The starting design was a nanobody modelled against a CMP/dCMP-type deaminase domain-containing protein, with all three CDR loops resting on a patch of helix and strand.

Target sequence: MSIFKEAEYAESLSICSKRKVGVAIELHNHVVSIGWNHGTNEKCNCDKHKSNPDCLHAEVVSFFAEDDFCFRNGVMAVTYLPCLNCAKLISSKGIKTVYYRDHREDKTQGIEFLKLNNVEVLNEWSIK

Starting nanobody: QVQLQESGGGLVQPGGSLRLSCAASGSISSFLMMGWYRQDPGKGRELVALIFRDGSLSYAGSVKGRFTISRDNAKNTVYLEMSSLKPEDTAVYYCNARLIVGGPRLGSFWGQGTQVTVSS

Folding the sequences together gives this model.
Amino acid sequence: MSIFKEAEYAESLSICSKRKVGVAIELHNHVVSIGWNHGTNEKCNCDKHKSNPDCLHAEVVSFFAEDDFCFRNGVMAVTYLPCLNCAKLISSKGIKTVYYRDHREDKTQGIEFLKLNNVEVLNEWSIK
Amino acid sequence: QVQLQESGGGLVQPGGSLRLSCAASGSISSFLMMGWYRQDPGKGRELVALIFRDGSLSYAGSVKGRFTISRDNAKNTVYLEMSSLKPEDTAVYYCNARLIVGGPRLGSFWGQGTQVTVSS
Repeated sequence: MSIFKEAEYAESLSICSKRKVGVAIELHNHVVSIGWNHGTNEKCNCDKHKSNPDCLHAEVVSFFAEDDFCFRNGVMAVTYLPCLNCAKLISSKGIKTVYYRDHREDKTQGIEFLKLNNVEVLNEWSIK
Repeated sequence: QVQLQESGGGLVQPGGSLRLSCAASGSISSFLMMGWYRQDPGKGRELVALIFRDGSLSYAGSVKGRFTISRDNAKNTVYLEMSSLKPEDTAVYYCNARLIVGGPRLGSFWGQGTQVTVSS
């Protein structure tokens, strides 16, 4: 089963009206966690001109049970390139590799942070 | 509310067998993984066995070949078949599940624990 199939399943659970994001984390060839962006209700209360600060990013959600597992040397698949804050979290949890599918060309701070911190960052095409 | 109910623990002689069960109840739409941890007196919890959403399994090295984890057709109940039990298997066994519940949201849930004692 592709790790991206699990990330896409997680993405499908998101009810965000702007952008749905899914994450899967694999450790020792098993998907040990998933995450998707969500708020506290059916719709995100996002303003069209600014993000809702109460929305949880998919990456954050995927680490909520971190005390149950050590994520060191894990592989993450994410359907949209992590922002800087999520990149800091990903690095701090010891993730070794991040595969991403989608991105914005003007939002590269997360990828740059990961690379500077010895996290391999690859586009989905690199798996195949 | 989601609850996990363990059963099947007890006292058994070395070399004996036990079957633990863990039934999950509540508003559950799916699961990510379920399994068993154990805790010796005065120590932290250690992983014993996991079953994942794709059906794959993981075991601690100390129980591999002696313990078997399985899930029923409804996939809301997980079993641990323990055979060739040793005194060092004595512990409180806890069921853990990562479940997709209401909302939806991902939650991690624990049972109350069931005592397994292996004594000659």

In CDR1, Leu32 lay against the target's Ser33 and Ile34. In CDR2, Phe52 and Ser56 met target His30, while Arg53 formed a salt bridge with target Glu6 and leaned on Tyr9. In CDR3, Arg98 hydrogen-bonded to the backbone of target Val32, and Ile100, Pro104 and Leu106 together covered the target's Tyr9, Leu13, Ile34 and Trp36. Numbering runs sequentially along each chain, without an antibody scheme.

All structures and outcomes here were computed, and none was measured in an assay.

## Candidate 1: S56T

S56T was predicted to be strongly deleterious. Ser56 had hydrogen-bonded to target His30, but the threonine version could not be placed reliably on the target. Threonine keeps the hydroxyl, so its extra methyl group may have been hard to accommodate.

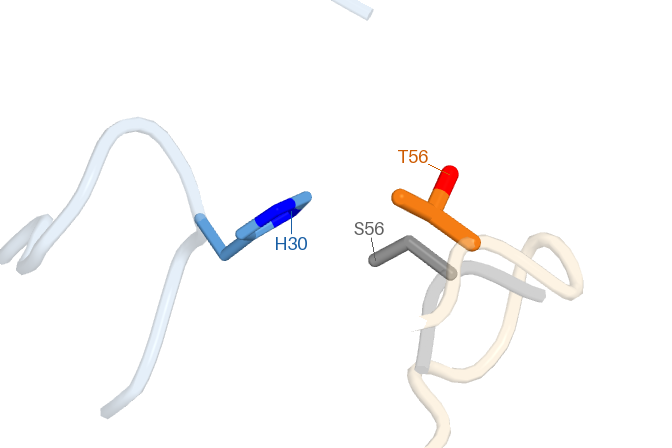
S56T beside target His30, with the old side chain in gray, the new one in orange and target residues in blue. The close-ups each come from a single predicted structure, whose polar contacts are dashed; a bond that most other predictions lack is treated as absent in the text.

## Candidate 2: P104V

P104V underperformed the starting design by a wide margin in silico. Pro104 had nestled against the target's Leu13 and Trp36, and no dependable binding arrangement emerged with valine. Both are nonpolar, which suggests that proline's shape or its restraint on CDR3 mattered.

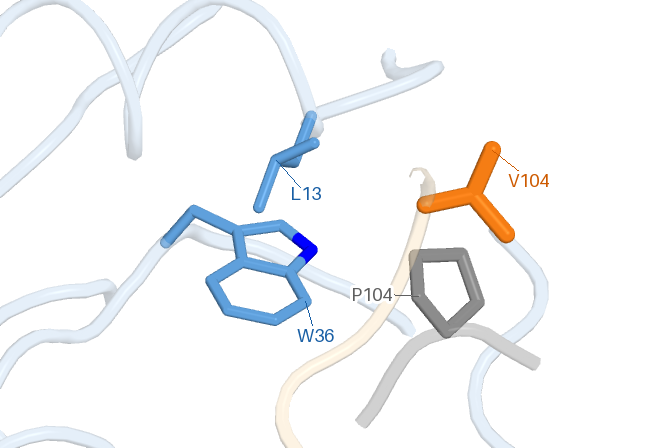
P104V with target Leu13 and Trp36.

## Candidate 3: L106Y

L106Y was computed to be unfavorable. Tyrosine kept leucine's contacts with target Ile34 and Trp36 and also reached Ala65, so the contacts alone did not explain the decline.

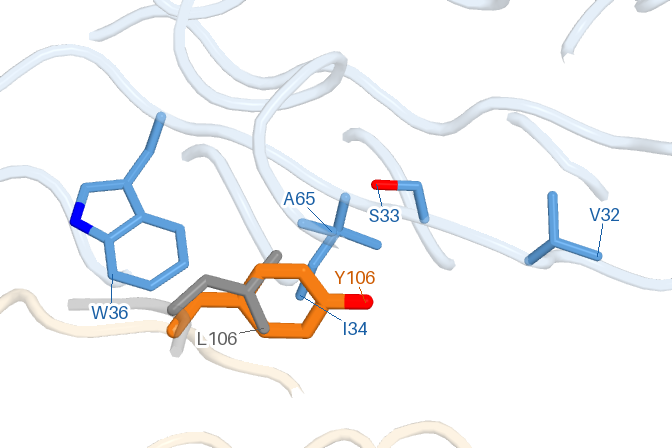
L106Y near target Ile34, Trp36 and Ala65.

## Candidate 4: M33W

The CDR1 substitution M33W was predicted to be beneficial and entered the running best. Methionine had grazed the target's Val32 and Phe69, and tryptophan met Val31 and Val32 just as lightly. Elsewhere, binder Ser108 gained contact with target Glu66, while Arg98 lost its bond to the target Val32 backbone and Ile100 left target Leu13. The bulky ring may have helped indirectly, by shifting how the loops sat.

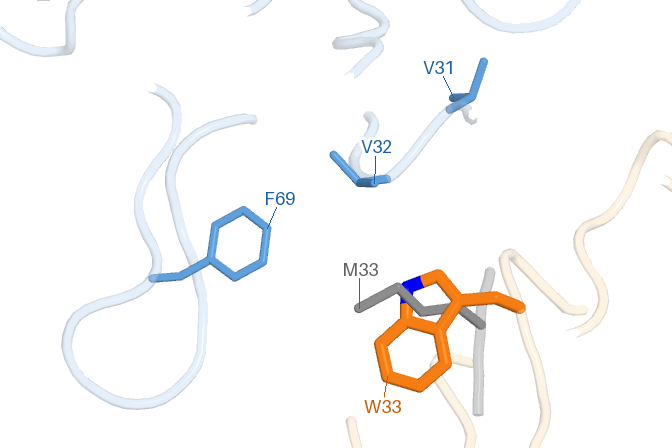
M33W with target Val31, Val32 and Phe69.

## Candidate 5: S30W/L32I

Against the new running best, S30W/L32I was computed to be highly unfavorable. Ser30 had skimmed target Tyr9, and Leu32 had rested on target Val32 and Ser33. The altered CDR1 gave no trustworthy complex, leaving both added bulk and changed branching as possible causes.

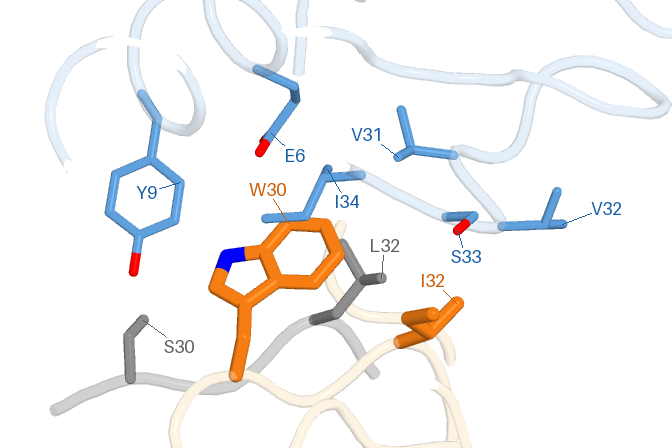
S30W/L32I near target Tyr9, Val32, Ser33 and Ile34.

## Candidate 6: F52L/R53Q

F52L/R53Q greatly underperformed in silico. Phe52 had covered target His30 and Val31, and Arg53 had engaged target Glu6 and Tyr9. The candidate's position on the target became uncertain. Losing either the aromatic ring or the charge needed for the salt bridge could have been responsible.

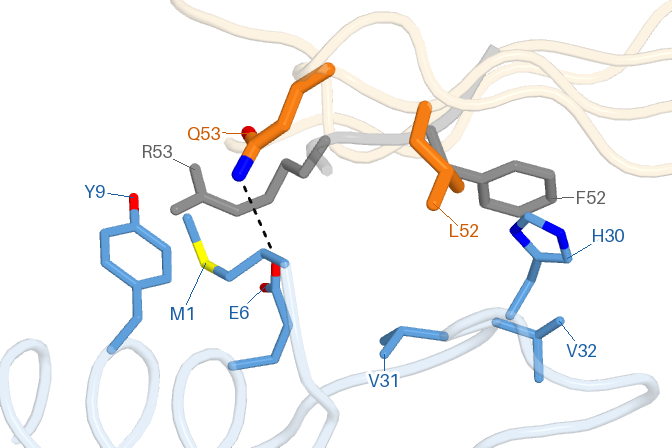
F52L/R53Q with target Glu6, Tyr9, His30 and Val31.

## Candidate 7: D54E/S108R

D54E/S108R outperformed the running best in silico, and both substitutions were carried forward alongside M33W. In CDR2, Asp54 had hydrogen-bonded to target Ser2. Glutamate, one methylene longer, lay against the target's Ser2, Glu6 and Val31 and hydrogen-bonded to the Val31 backbone.

In CDR3, Arg108 kept serine's contact with target Glu66 and added a salt bridge, pairing a positive charge with that acidic loop residue. Binder Phe52 also gained contact with target Val32. Either substitution could have helped, but they arrived together and the credit could not be divided.

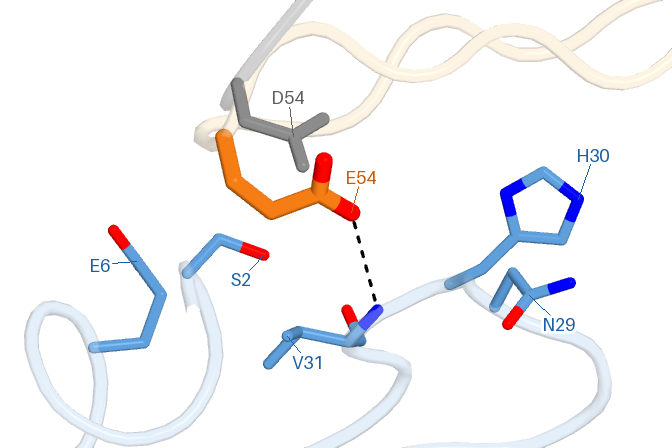
D54E near target Ser2, Glu6 and Val31.

## Candidate 8: W33M/E54N

W33M/E54N was predicted to be severely deleterious. Trp33 had only brushed target Val32 and Phe69, whereas Glu54 had held the target's Val31 backbone. With methionine restored and a shorter, neutral amide at 54, no credible complex remained to show which change mattered.

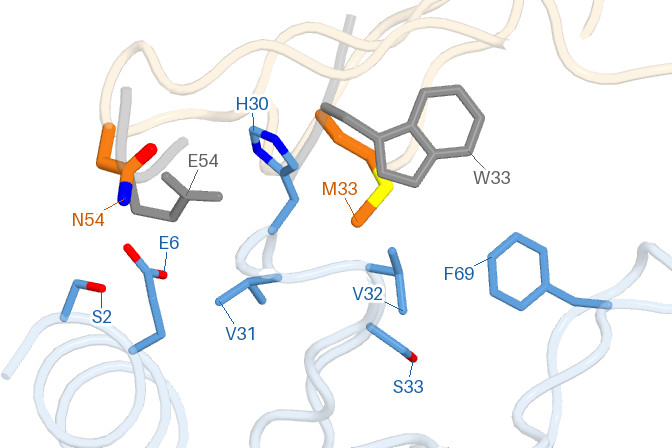
W33M/E54N with target Ser2, Glu6, Val31, Val32 and Phe69.

## Candidate 9: E54N

On its own, E54N was computed to be strongly unfavorable. Asparagine gave up glutamate's contacts, including the backbone hydrogen bond, and merely grazed target Asn29. Binder Arg53 no longer nestled against target Glu6, and Ile100 lost target Ile34, although Arg98 gained a bond to the target's Ala65 backbone. This isolated Glu54 as important, probably through its reach, its charge or both.

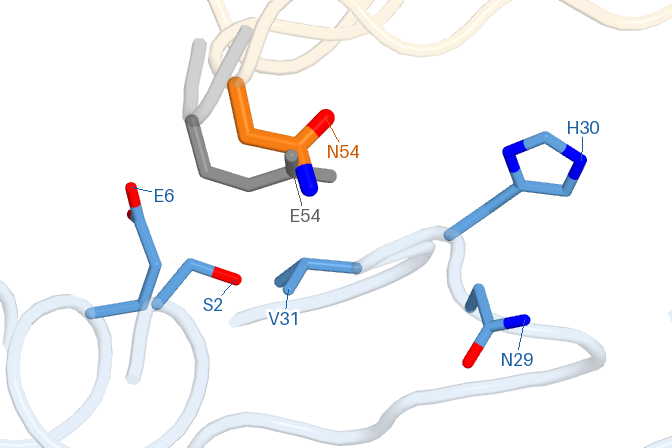
E54N near target Ser2, Glu6, Asn29 and Val31.

## Candidate 10: R53N/R108S

In silico, R53N/R108S underperformed heavily. The two arginines had formed salt bridges with target Glu6 and Glu66, respectively, and their short, neutral replacements left the nanobody without a reliable placement. Lost charge pairing was a plausible cause, though neither site was tested alone.

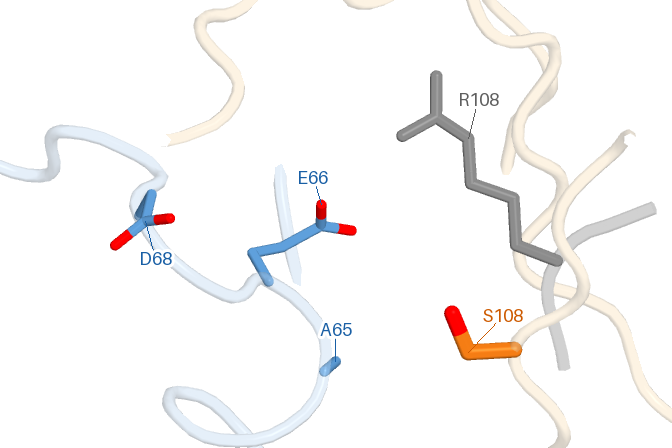
R108S with target Ala65, Glu66 and Asp68.

## Candidate 11: F52Y/L106E

The pair F52Y/L106E was predicted to be highly deleterious. Phe52 had spanned the target's His30, Val31 and Val32, and Leu106 had leaned on target Trp36. No convincing arrangement replaced these contacts. Both substitutions put polar groups on previously nonpolar side chains, and such groups may have been costly to bury.

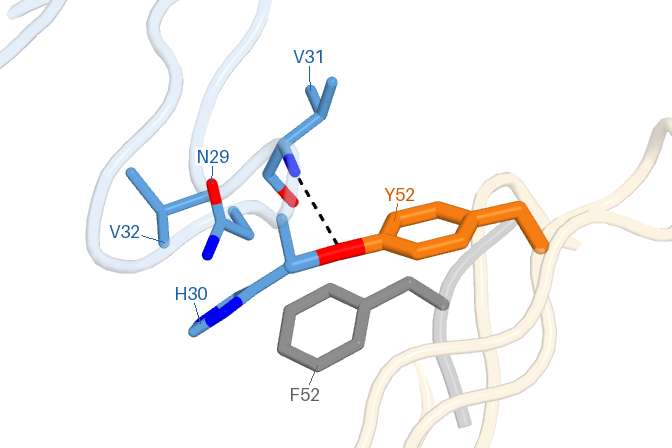
F52Y beside target His30, Val31 and Val32.

## Candidate 12: L32I

L32I alone was computed to be unfavorable. Isoleucine still met target Ser33 and Ile34, and binder Trp33 settled against target Val32, but Ile100 lost target Ile34. Branching closer to the backbone may have disturbed the fit of the neighboring loops.

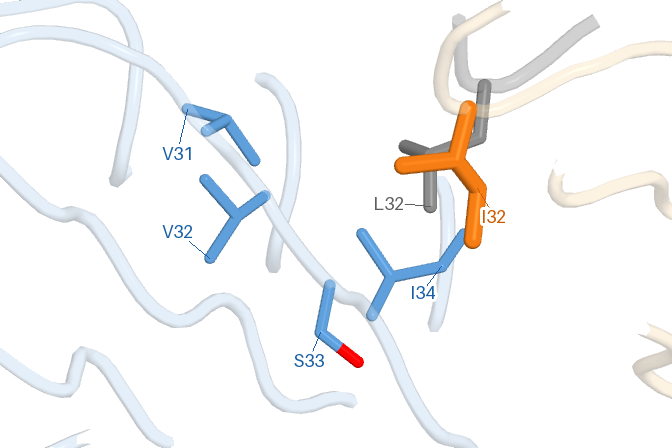
L32I with target Val32, Ser33 and Ile34.

## Candidate 13: E54N/L57I

E54N/L57I underperformed the running best by a large margin in silico. Asn54 lost the backbone hydrogen bond and only skimmed target Asn29 and Val31, while binder position 57 stayed in faint contact with target His30. Arg53 and Ile100 again loosened from target Glu6 and Ile34. The resemblance to E54N alone pointed to asparagine as the main cause.

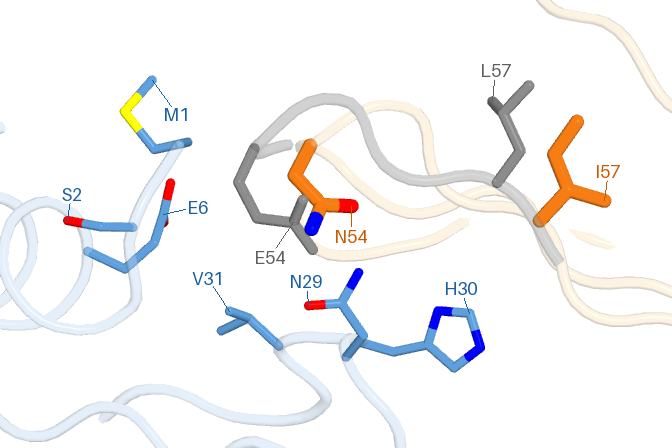
E54N/L57I near target Glu6, Asn29, His30 and Val31.

## Candidate 14: W33V/E54H

W33V/E54H was computed to be very unfavorable. Valine removed most of a side chain that had lightly met target Val32 and Phe69, and histidine replaced the flexible acid beside target Val31 with a ring. The modelled complex was too uncertain to interpret, and the two effects could not be separated.

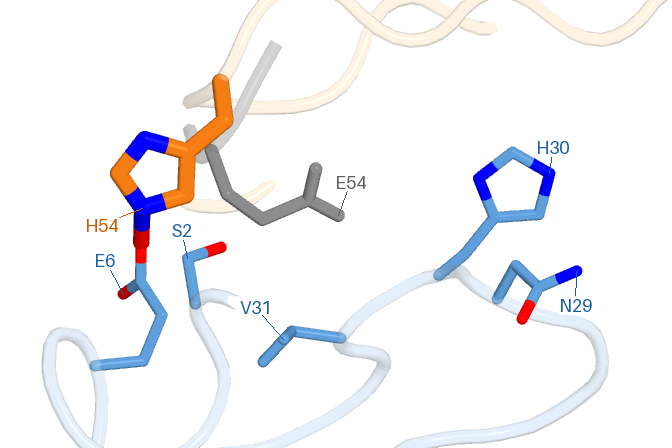
E54H with target Ser2, Glu6 and Val31.

## Candidate 15: E54D/L57I

E54D/L57I was predicted to be deleterious. Aspartate traded glutamate's contacts for one with target Met1, Ile57 still brushed target His30, and Arg53 fitted less closely against target Glu6. The setback was smaller than with E54N/L57I, suggesting that an acid at 54 was useful even when too short to bond to the target's Val31 backbone.

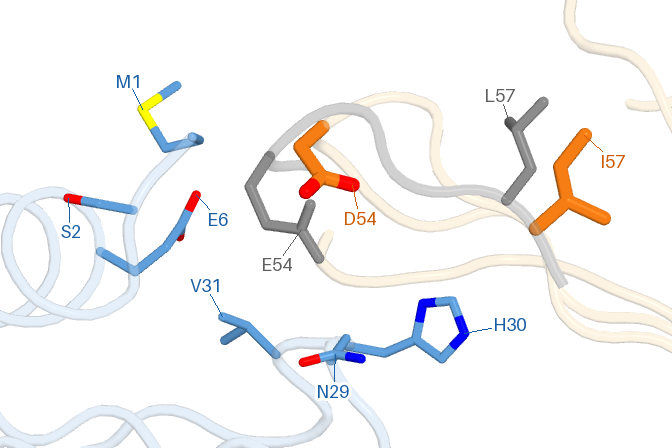
E54D/L57I near target Met1, Glu6, His30 and Val31.

## Candidate 16: S30M/P104W

S30M/P104W sharply underperformed in silico. Ser30 had sat at the margin by target Tyr9, and Pro104 against target Leu13 and Trp36. No dependable complex formed with the larger side chains. The P104V result made the loss of proline a likely contributor, although methionine could also have played a part.

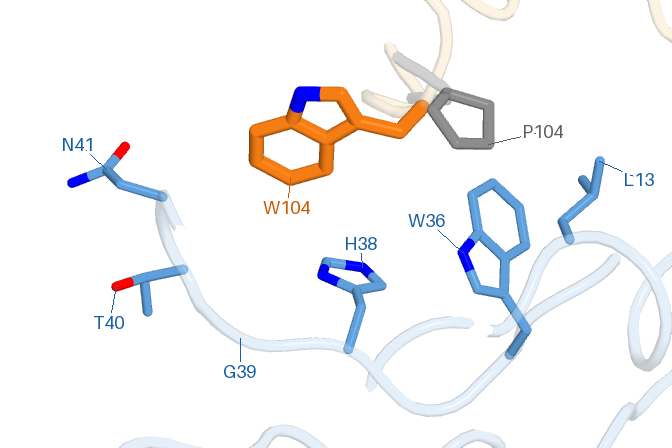
P104W with target Leu13, Trp36 and His38.

## The best design and what the target favors

The best design was candidate 7, carrying M33W/D54E/S108R. It far outperformed the starting nanobody in silico, and its interface was predicted with moderate confidence.

Final nanobody: QVQLQESGGGLVQPGGSLRLSCAASGSISSFLWMGWYRQDPGKGRELVALIFREGSLSYAGSVKGRFTISRDNAKNTVYLEMSSLKPEDTAVYYCNARLIVGGPRLGRFWGQGTQVTVSS

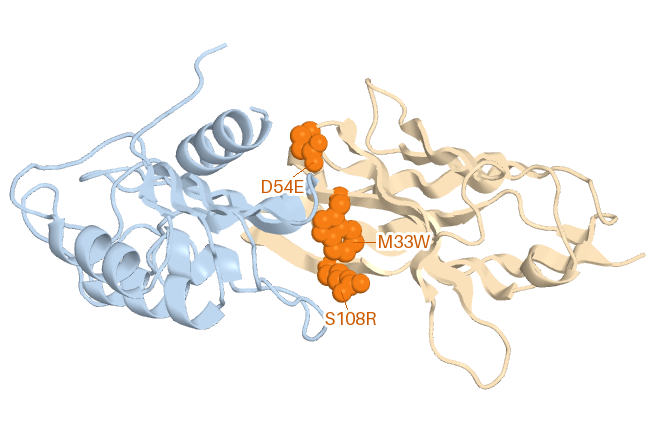
The whole final complex, with the target in pale blue, the binder in pale orange and the M33W/D54E/S108R side chains as orange spheres.

The predictions favored a CDR2 fitted closely to the target's His30 to Val32 strand and the nearby helix. The clearest preferences were glutamate at binder position 54, reaching the target's Val31 backbone, and a small serine at 56, bonding to target His30. Aromatic Phe52 and the salt bridges from Arg53 and Arg108 to target Glu6 and Glu66 were supported only by paired substitutions. Another modelled bridge, from binder Arg105 to target Glu42, went untested.

Around the target's nonpolar Leu13, Ile34 and Trp36, the predictions favored binder leucines at 32 and 106 and proline at 104. Tryptophan was also preferred to methionine at 33, despite little direct contact. They argued against shortening or neutralizing Glu54, removing Arg53 and Arg108 together, or swapping Leu106 for tyrosine. Even modest substitutions deserved caution, since S56T, P104V and L32I each introduced a branch next to the backbone, and each was computed to be unfavorable.